The target is a 2'-phosphotransferase from Flustrina.

Target sequence: MASGSPLKPNKSGPTHNVKLSKLLSYILRHGAEKEGLHMLPSGYVKVEDLLKHPKFKGYNLDNIRLVVQNNSKQRFQLNEDGAEALIRANQGHSIDVPDLELTKLEPGEIEFAIHGTYEKCVSSIKEKGLSRMRRQHIHMVVDELQPGKVVSGARQSCDYVVRINVAKAQKDGLEFFKSKNNVILCPGDENGVILPKYFYSIHPRIF

Starting nanobody, numbered sequentially along the chain: QVQLVESGGGLVQPGRSLRLSCAASGYSLDWNAVAWYRQAPGKQRELVASIAGGGSTDYADSVKGRFTISRDNGKNTVYLQMNSLKPEDTAVYYCNVGLGFYWGQGTQVTVSS

In silico complex, binder last:
């Protein structure tokens, strides 16, 4: 009766899916080493190891499948092709992931990218630029903005948009990458920054 | 409604100067890119100069060293200072913002003896 252990607590429902998603994001982007979880160079962690971890008490593989399946931003990749299920974040890491699957963008492939932000951050961004902070990359999306329309693809809570001139930044040696879920990523310059000279515009999300 | 109004065009002799203005309403030029284009009769519209929100400027090779783009955010206006004008600079000059979606009506510049 090995499968009979269905009596283990099973956290499910919308509130638990949000909590699980946030926990996975933390672990897979930032906390794997601190939490004693082995991460492959590709960014994958064994789901079995996650589910044994105290912070994942009450979760199971089906909970993880649902979070991955229902994630509209495609934050996670679940690989069940092998003997063990593996999961990773597709982007947003502060930890080193040397084999992360990113496609380098060639000059001319995109001209602009947008970064969503908040009015309170705008003054600092104008002065100092966009910093990757503790992450490996600054996060952007492909520029699909049309006049008079809400910027799609940026976080719903953002009220300002910084539009980056990717072509100009690439000419100056900055590198841009695309993740499997179509997020645009840039490590910044030597200080981890995209300087204001590369900003095409900064404007309210609705203009 | 976004409106762009170019002004400052006219007829001038070769070697003289003109200053074009692009005044915007309904759209803030502060930290937004503005470009000047020109179109001569029978030719395609070409980029002349641009100023990005972050202040970086670019110029067509044919105008480098003669034209200067600048902005005055207090007046919500962008300028094109055109020095050492040549007959080849004769065109209708257009201001463009909003990722190419907003254009002014244009102002005629004619350089002739």
């Amino acid at each position: 009766m090995a499968s009979g252990s269905p009596l283990k607590p099973n956290k499910s429902g919308p509130t638990h899916n949000v909590k699980l998603s946030k926990l996975l994001s933390y672990i897979l982007r930032h906390g794997a080493e601190k939490e004693g979880l082995h991460m492959l160079p590709s960014g994958y962690v064994k789901v079995e190891d996650l589910l044994k971890h105290p912070k994942f008490k009450g979760y199971n593989l089906d909970n993880i499948r649902l979070v991955v399946q229902n994630n509209s931003k495609q934050r996670f990749q679940l690989n069940e092709d092998g003997a063990e299920a593996l999961i990773r974040a597709n982007q947003g890491h502060s930890i080193d992931v040397p084999d992360l699957e990113l496609t380098k963008l060639e000059p001319g492939e995109i001209e602009f990218a947008i970064h969503g932000t908040y009015e309170k951050c705008v003054s600092s961004i104008k002065e100092k630029g966009l910093s990757r902070m503790r992450r490996q990359h600054i996060h952007m999306v492909v520029d699909e903005l049309q006049p008079g329309k809400v910027v799609s693809g940026a976080r719903q809570s953002c009220d300002y948009v910084v539009r980056i001139n990717v072509a100009k930044a690439q000419k100056d040696g900055l590198e841009f990458f695309k993740s499997k879920n179509n997020v645009i990523l840039c490590p910044g310059d030597e200080n981890g920054v995209i300087l204001p000279k590369y900003f095409y515009s900064i404007h309210p999300r609705i203009f | 409604q976004v409106q762009l109004v170019e002004s400052g065009g006219g007829l001038v002799q070769p070697g003289r100067s003109l200053r074009l203005s692009c005044a915007a309403s309904g759209y803030s030029l502060d930290w937004n890119a503005v470009a000047w284009y020109r179109q001569a009769p029978g030719k395609q519209r070409e980029l002349v100069a641009s100023i990005a929100g972050g202040g970086s400027t670019d110029y067509a090779d044919s105008v480098k060293g003669r034209f200067t783009i600048s902005r005055d955010n207090g007046k919500n206006t962008v300028y094109l200072q055109m020095n050492s004008l040549k007959p080849e600079d004769t065109a209708v000059y257009y201001c463009n913002v909003g990722l190419g979606f907003y254009w002014g009506q244009g102002t005629q510049v004619t350089v002739s003896s």

All structures and binding effects described here are computed predictions, not measurements.

The first step changes D to E at position 30, in the binder's CDR1, and is predicted to impair binding. D30 makes light contact with target K126 and I202, whereas the E30 variant has no reliable modelled pose. Glutamate keeps the negative charge but adds a methylene, so charge alone seems insufficient here. The starting design stays.

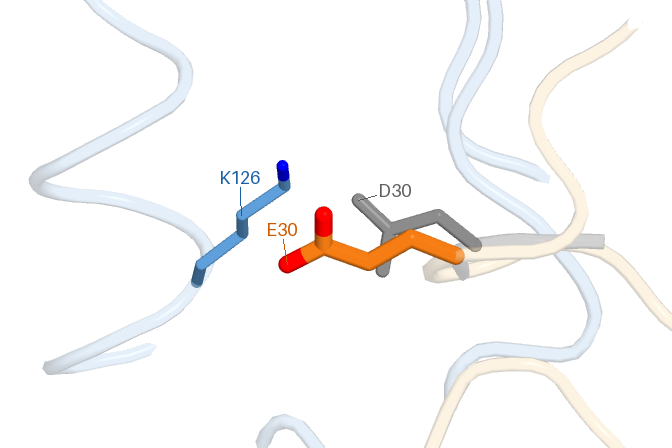
D to E at position 30 beside target K126, with the old side chain in gray, the new one in orange and target residues in blue. Dashes in these pictures mark polar contacts in a single prediction; a bond that most other predictions lack is treated as absent in the text.

Step 2 tries D to N at position 30, which is also predicted to impair binding. Again the complex cannot be modelled with confidence, and the change is dropped. Asparagine has nearly the shape of aspartate without its charge. Together with step 1, this suggests that both short reach and negative charge matter next to the target's K126.

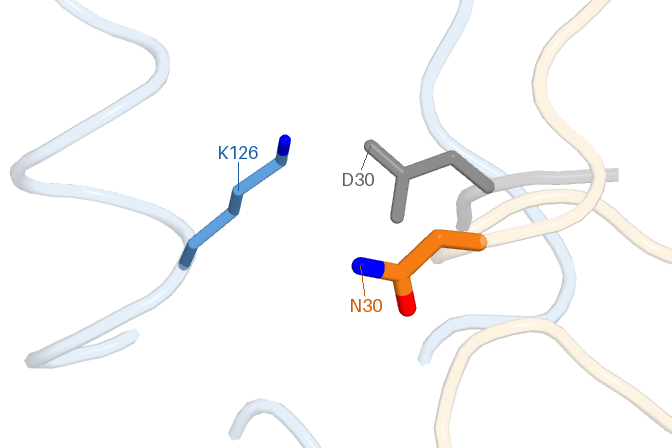
D to N at position 30, with target K126.

Step 3 combines N to E at position 32 in CDR1 with G to A at position 100 and F to G at position 101 in CDR3. The combination is predicted to improve binding. Binder N32 rests against target S201, while E32 brushes a longer stretch of that strand, from Y200 to H203. Position 100 has no consistent contact before or after, and removing the F101 ring gives up a faint contact with target L145. The backbone hydrogen bond between binder A33 and target Y200 also disappears. These contacts don't explain the gain, and no single change can take the credit. All three carry forward in the best design so far.

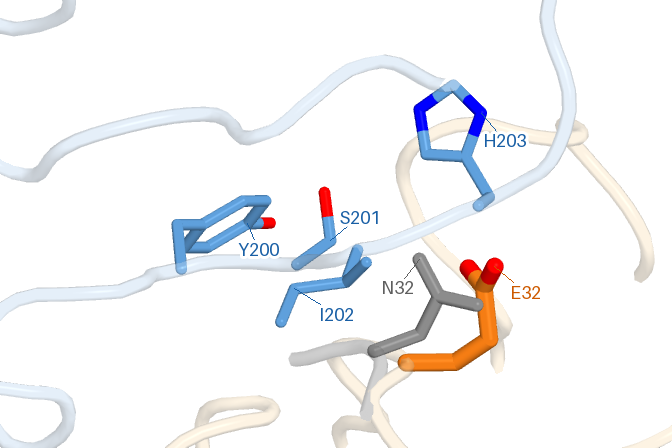
N to E at position 32, with target Y200, S201, I202 and H203.

In step 4, E to R at position 32 is predicted to leave binding about the same. The arginine settles against target H203 in place of glutamate's light contacts along the strand. Elsewhere, binder S56 gains a hydrogen bond to the backbone of target K197, and binder A52 loses its contact with target Y200. Since reversing the charge makes so little difference, position 32 probably does not depend on a charge pairing. E32 stays.

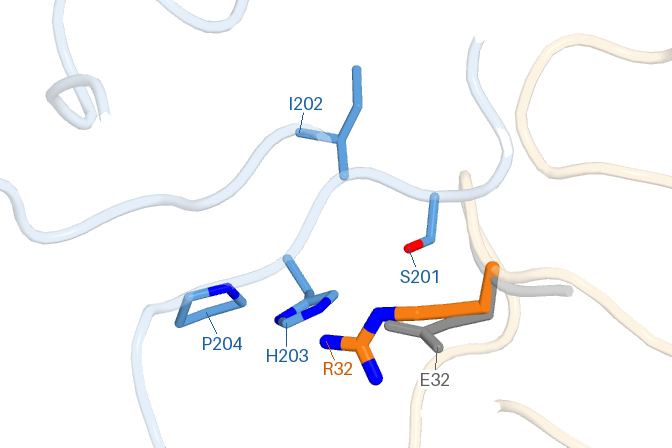
E to R at position 32, with target S201, I202, H203 and P204.

Step 5 makes three changes: G to Q at position 54 and S to G at position 56 in CDR2, and G to L at position 98 in CDR3. Together they are predicted to impair binding. Binder G54 forms a backbone hydrogen bond with target F199, but Q54 loses it and only grazes K168, P196, K197 and F199. Removing the serine side chain at position 56 costs the contact with target K168, while L98 presses more firmly on target Y200 than glycine does. The CDR2 losses may outweigh that extra packing, though the effects cannot be separated. None of the three is kept.

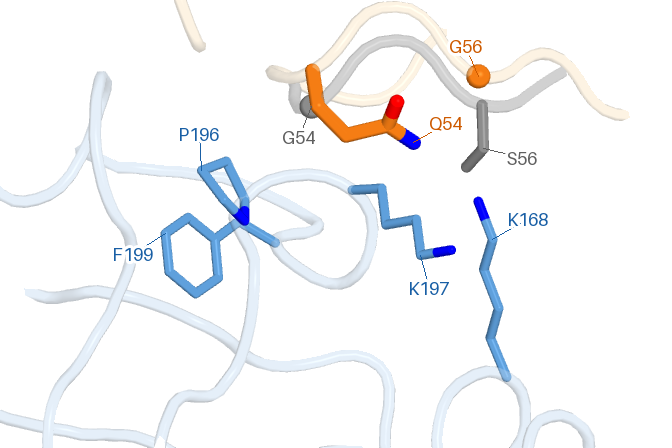
G to Q at position 54 and S to G at position 56, with target K168, P196, K197 and F199.

Step 6 brings together E to R at position 32, G to S at position 53 in CDR2 and G to S at position 98. This set is predicted to impair binding severely. The variant has no dependable pose, so there are no new contacts to inspect. R32 alone is roughly neutral, which points toward the serines or the combination. Binder G53 is a plausible weak spot, because its backbone hydrogen bonds to the backbone of target Y200 and such a close approach may leave no room for a side chain. The set is discarded.

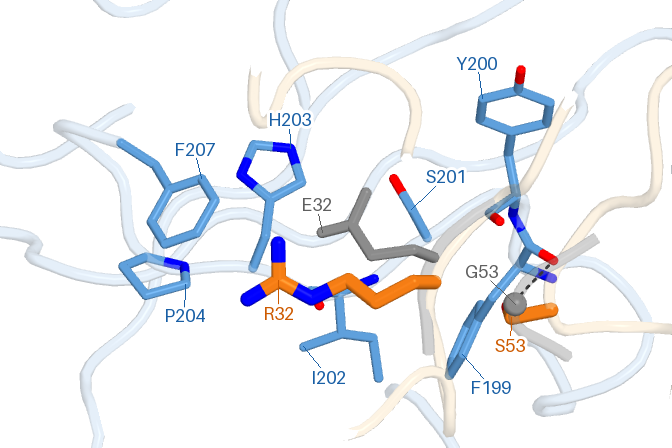
E to R at position 32 and G to S at position 53, with target F199 through P204 and F207.

With E to Y at position 32, step 7 is predicted to leave binding essentially unchanged. Like arginine, the tyrosine lies against target H203 instead of skimming the strand. Acidic, basic and aromatic side chains all fare similarly here, so this looks like a tolerant position where closer contact with H203 buys little. The best design so far keeps E32.

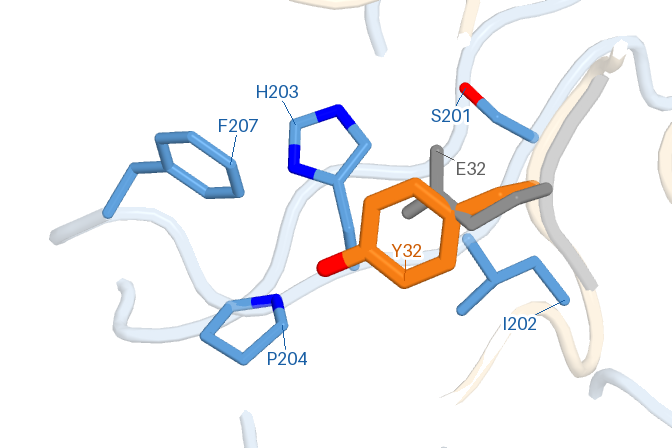
E to Y at position 32, with target S201, I202, H203, P204 and F207.

Step 8, D to F at position 30, is predicted to impair binding greatly. In the model of the best design so far, binder D30 forms a salt bridge with target K126. Phenylalanine cannot make that interaction and is much bulkier, and the variant cannot be placed reliably on the target. This fits the idea that the site prefers a short, acidic side chain. D30 is retained.

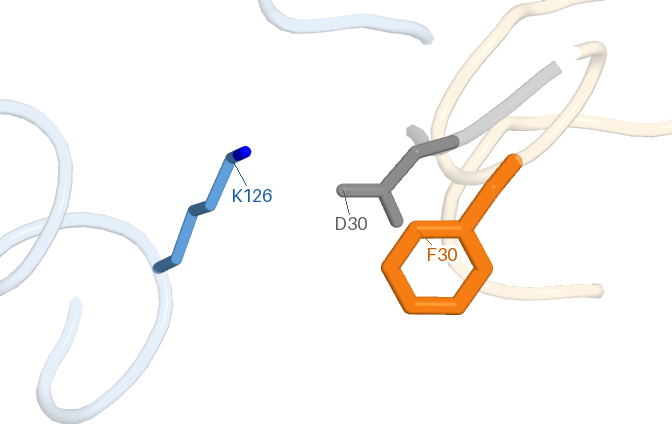
D to F at position 30, with target K126.

Step 9 changes L to V at position 99 in CDR3 and is predicted to improve binding. The leucine sits against target R163 and Y200. The valine keeps Y200, nestles against L145, H203 and F207, and gains a backbone hydrogen bond with target G148. A shorter, beta-branched side chain may let the loop sit closer to this largely hydrophobic patch, bringing its backbone within bonding distance. V99 joins the best design so far.

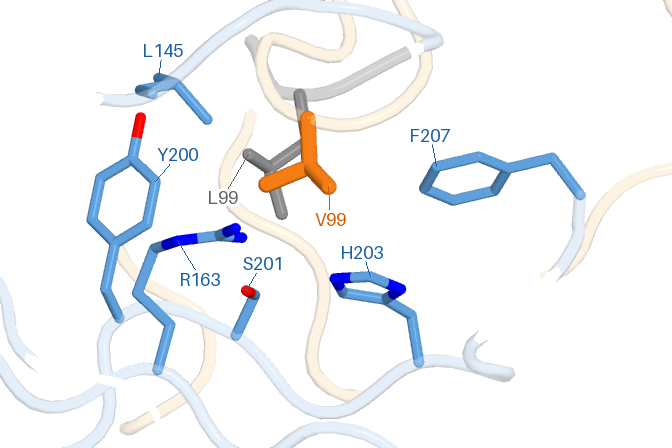
L to V at position 99, with target L145, R163, Y200, S201, H203 and F207.

For step 10, G to P at position 53 is predicted to impair binding sharply. The glycine's backbone hydrogen bond with target Y200 gives way to a complex with no trustworthy pose. Proline lacks an amide hydrogen, adds a ring and restricts backbone angles, any of which could disrupt a close backbone pairing. G53 stays.

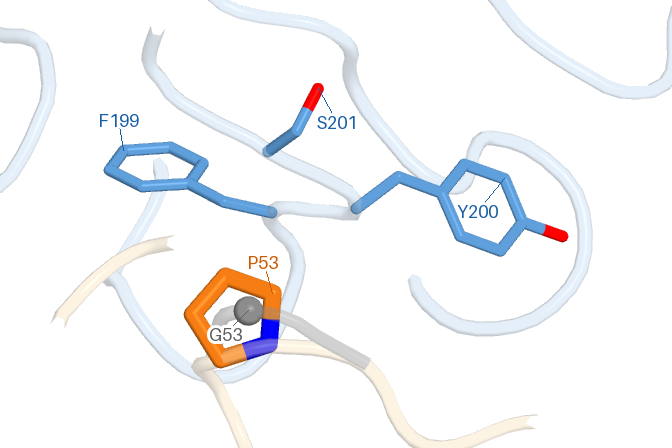
G to P at position 53, with target F199, Y200 and S201.

Step 11 combines Y to D at position 27 in CDR1, D to N at position 30 and G to P at position 53. The result is predicted to impair binding severely. Beforehand, binder Y27 and D30 lightly touch target F207 and K126 respectively, and G53 bonds to Y200. Afterwards, no convincing pose is found. N30 and P53 are each unfavorable alone, so the outcome says little about position 27. All three are dropped.

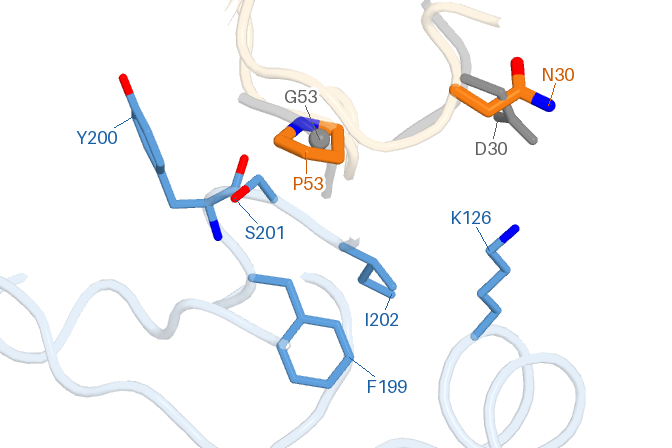
G to P at position 53 and D to N at position 30, overlaid on the earlier design's pose, with target K126 and F199 through I202.

In step 12, changing G to M at position 98 is predicted to impair binding. The glycine just reaches target P147, and methionine adds only a glancing contact with Y200. The contacts offer no clear cause, though a long, flexible side chain may be costly to accommodate when it finds so little to rest on. The change is not kept.

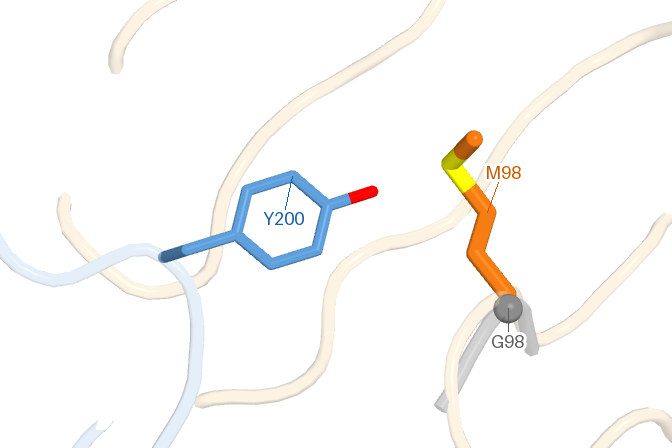
G to M at position 98, with target Y200.

Step 13 changes D to T at position 30, A to D at position 33 in CDR1 and G to E at position 101. A large impairment of binding is predicted, and the pose becomes unreliable. T30 removes the negative charge near target K126, D33 puts a charge where alanine lies against target Y200, and E101 adds bulk and charge where glycine skims target P147 and G148. Any of these could contribute, and the best design so far takes none of them.

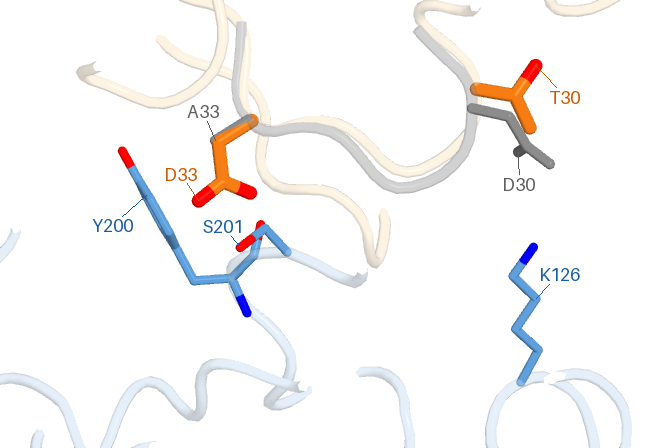
A to D at position 33 and D to T at position 30, overlaid on the earlier design's pose, with target K126, Y200 and S201.

Step 14 tries G to P at position 98, which is predicted to improve binding. Proline keeps the light contact with target P147 and adds equally light ones with L145 and Y200. Methionine also reaches Y200 yet fares worse, so added contact is unlikely to be the whole explanation. More plausibly, the compact ring stiffens CDR3 in a shape that presents the neighboring V99 well. P98 is carried forward.

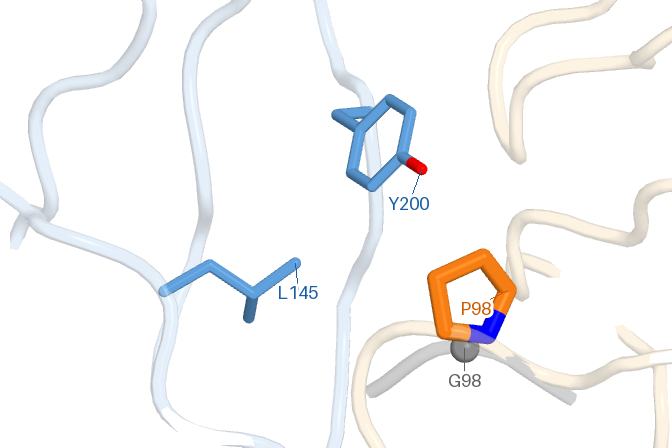
G to P at position 98, with target L145 and Y200.

Step 15, A to Y at position 33, is predicted to impair binding. In the best design so far, binder A33 both lies against target Y200 and again forms a backbone hydrogen bond with it. Tyrosine keeps the packing but loses the bond, and binder A52 loses its own contact with Y200. The large ring probably holds the two backbones apart, so A33 remains.

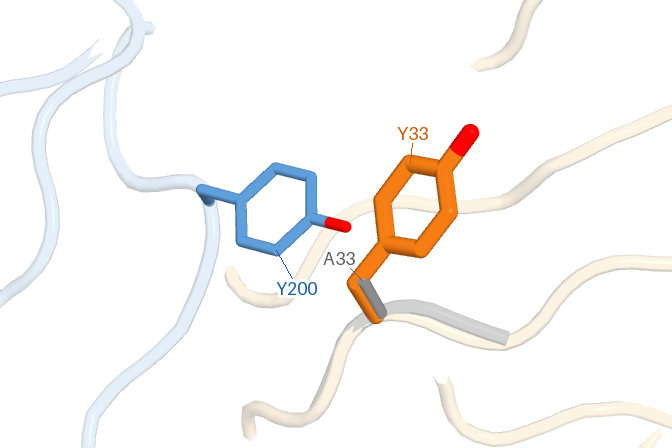
A to Y at position 33, with target Y200.

Changing A to Y at position 100 in step 16 is predicted to impair binding. The alanine now rests on target F207, whereas tyrosine hydrogen bonds to target H203 and leans on I206. Meanwhile, binder V99 loses both its backbone bond with target G148 and its contact with F207. The new interactions seem to come at the price of unseating the neighboring residue. A100 is kept.

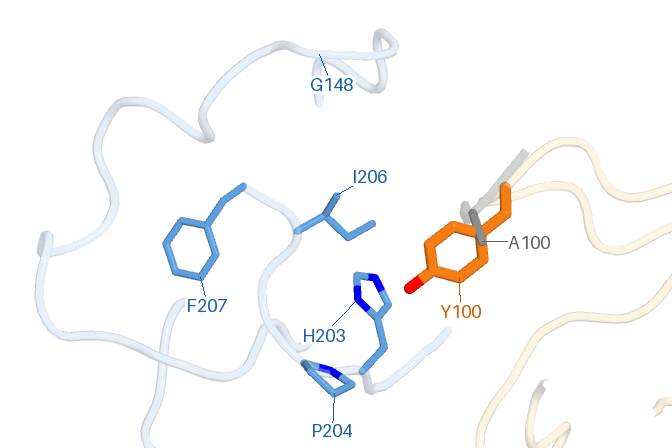
A to Y at position 100, with target G148, H203, P204, I206 and F207.

In step 17, G to I at position 53 is predicted to impair binding heavily. As with proline, no credible pose remains in place of the one in which G53 bonds to target Y200. Isoleucine does have an amide hydrogen, so the shared problem is more likely side-chain bulk or the loss of backbone angles that glycine allows. G53 is retained.

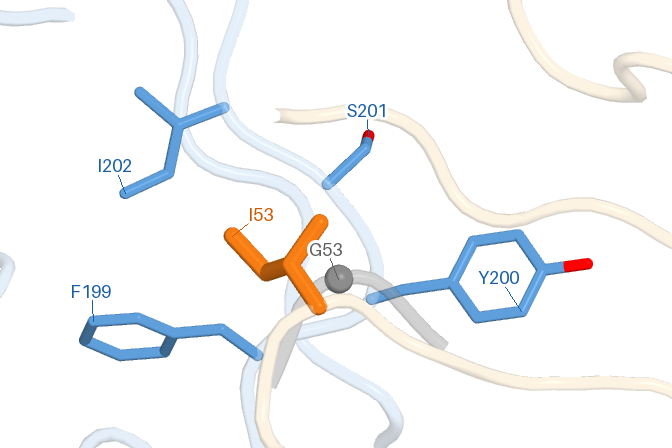
G to I at position 53, with target F199, Y200, S201 and I202.

Step 18 changes S to Y at position 56 and is predicted to have little effect on binding. The serine contacts target K168. Tyrosine keeps that contact, extends over N165 and Y198, and hydrogen bonds to N165. There is evidently room for a ring in the model, but the contacts don't explain why it brings no gain. S56 stays.

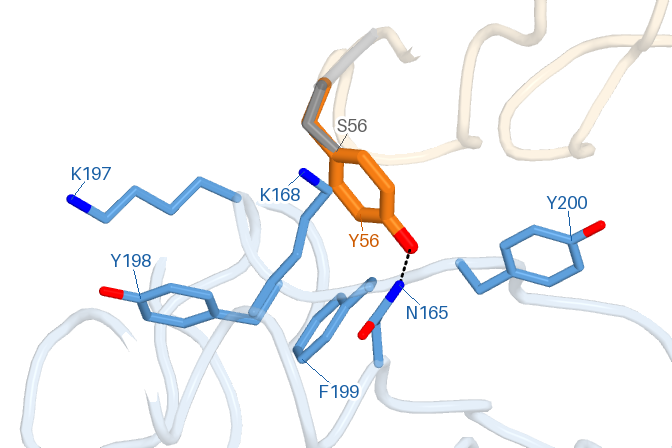
S to Y at position 56, with target N165, K168 and K197 through Y200.

The best design overall comes from step 14 and carries E32, P98, V99, A100 and G101. It is predicted to improve binding greatly over the start, and its interface is modelled with confidence.

Final sequence: QVQLVESGGGLVQPGRSLRLSCAASGYSLDWEAVAWYRQAPGKQRELVASIAGGGSTDYADSVKGRFTISRDNGKNTVYLQMNSLKPEDTAVYYCNVPVAGYWGQGTQVTVSS

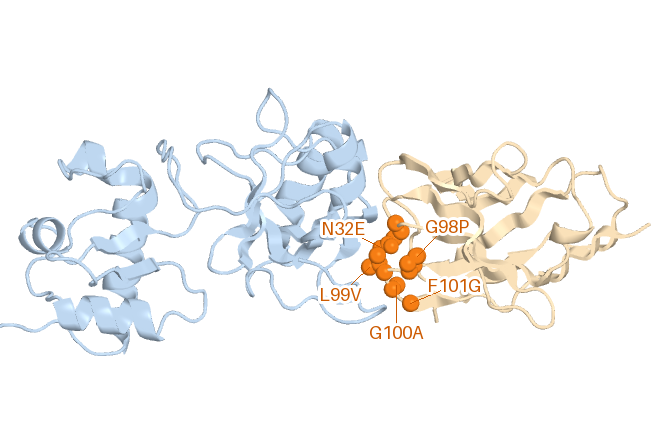
The whole final complex, with the target in pale blue, the binder in pale orange and side chains that differ from the start as orange spheres.

For this target, the predictions favor a binder that lays its backbone against the stretch from F199 to I202. Binder W31 hydrogen bonds to the backbone of target I202, A33 and G53 to that of Y200, and G54 to that of F199. W31, never varied here, also spreads its large ring over target K126, P196, F199 and I202. Around target Y200, small residues are favored: alanine at binder position 33, alongside A52, and glycine at 53. Glycine at 54 looks worth keeping too, although it was only changed in combination.

In CDR3, the predictions favor compact, nonpolar residues. P98 probably sets the loop's shape, V99 fits among target L145, R163, Y200, H203 and F207 while bonding to G148, and A100 rests on F207. Near the target's lysines, aspartate is preferred at binder position 30 by K126, and the unvaried D58 forms a salt bridge with K168. Positions 32 and 56 tolerate larger side chains without a predicted gain.

The changes to avoid, on these predictions, are replacing D30 or G53, putting a long flexible side chain at 98, and adding bulky rings at 33 or 100, where they cost backbone hydrogen bonds to the target.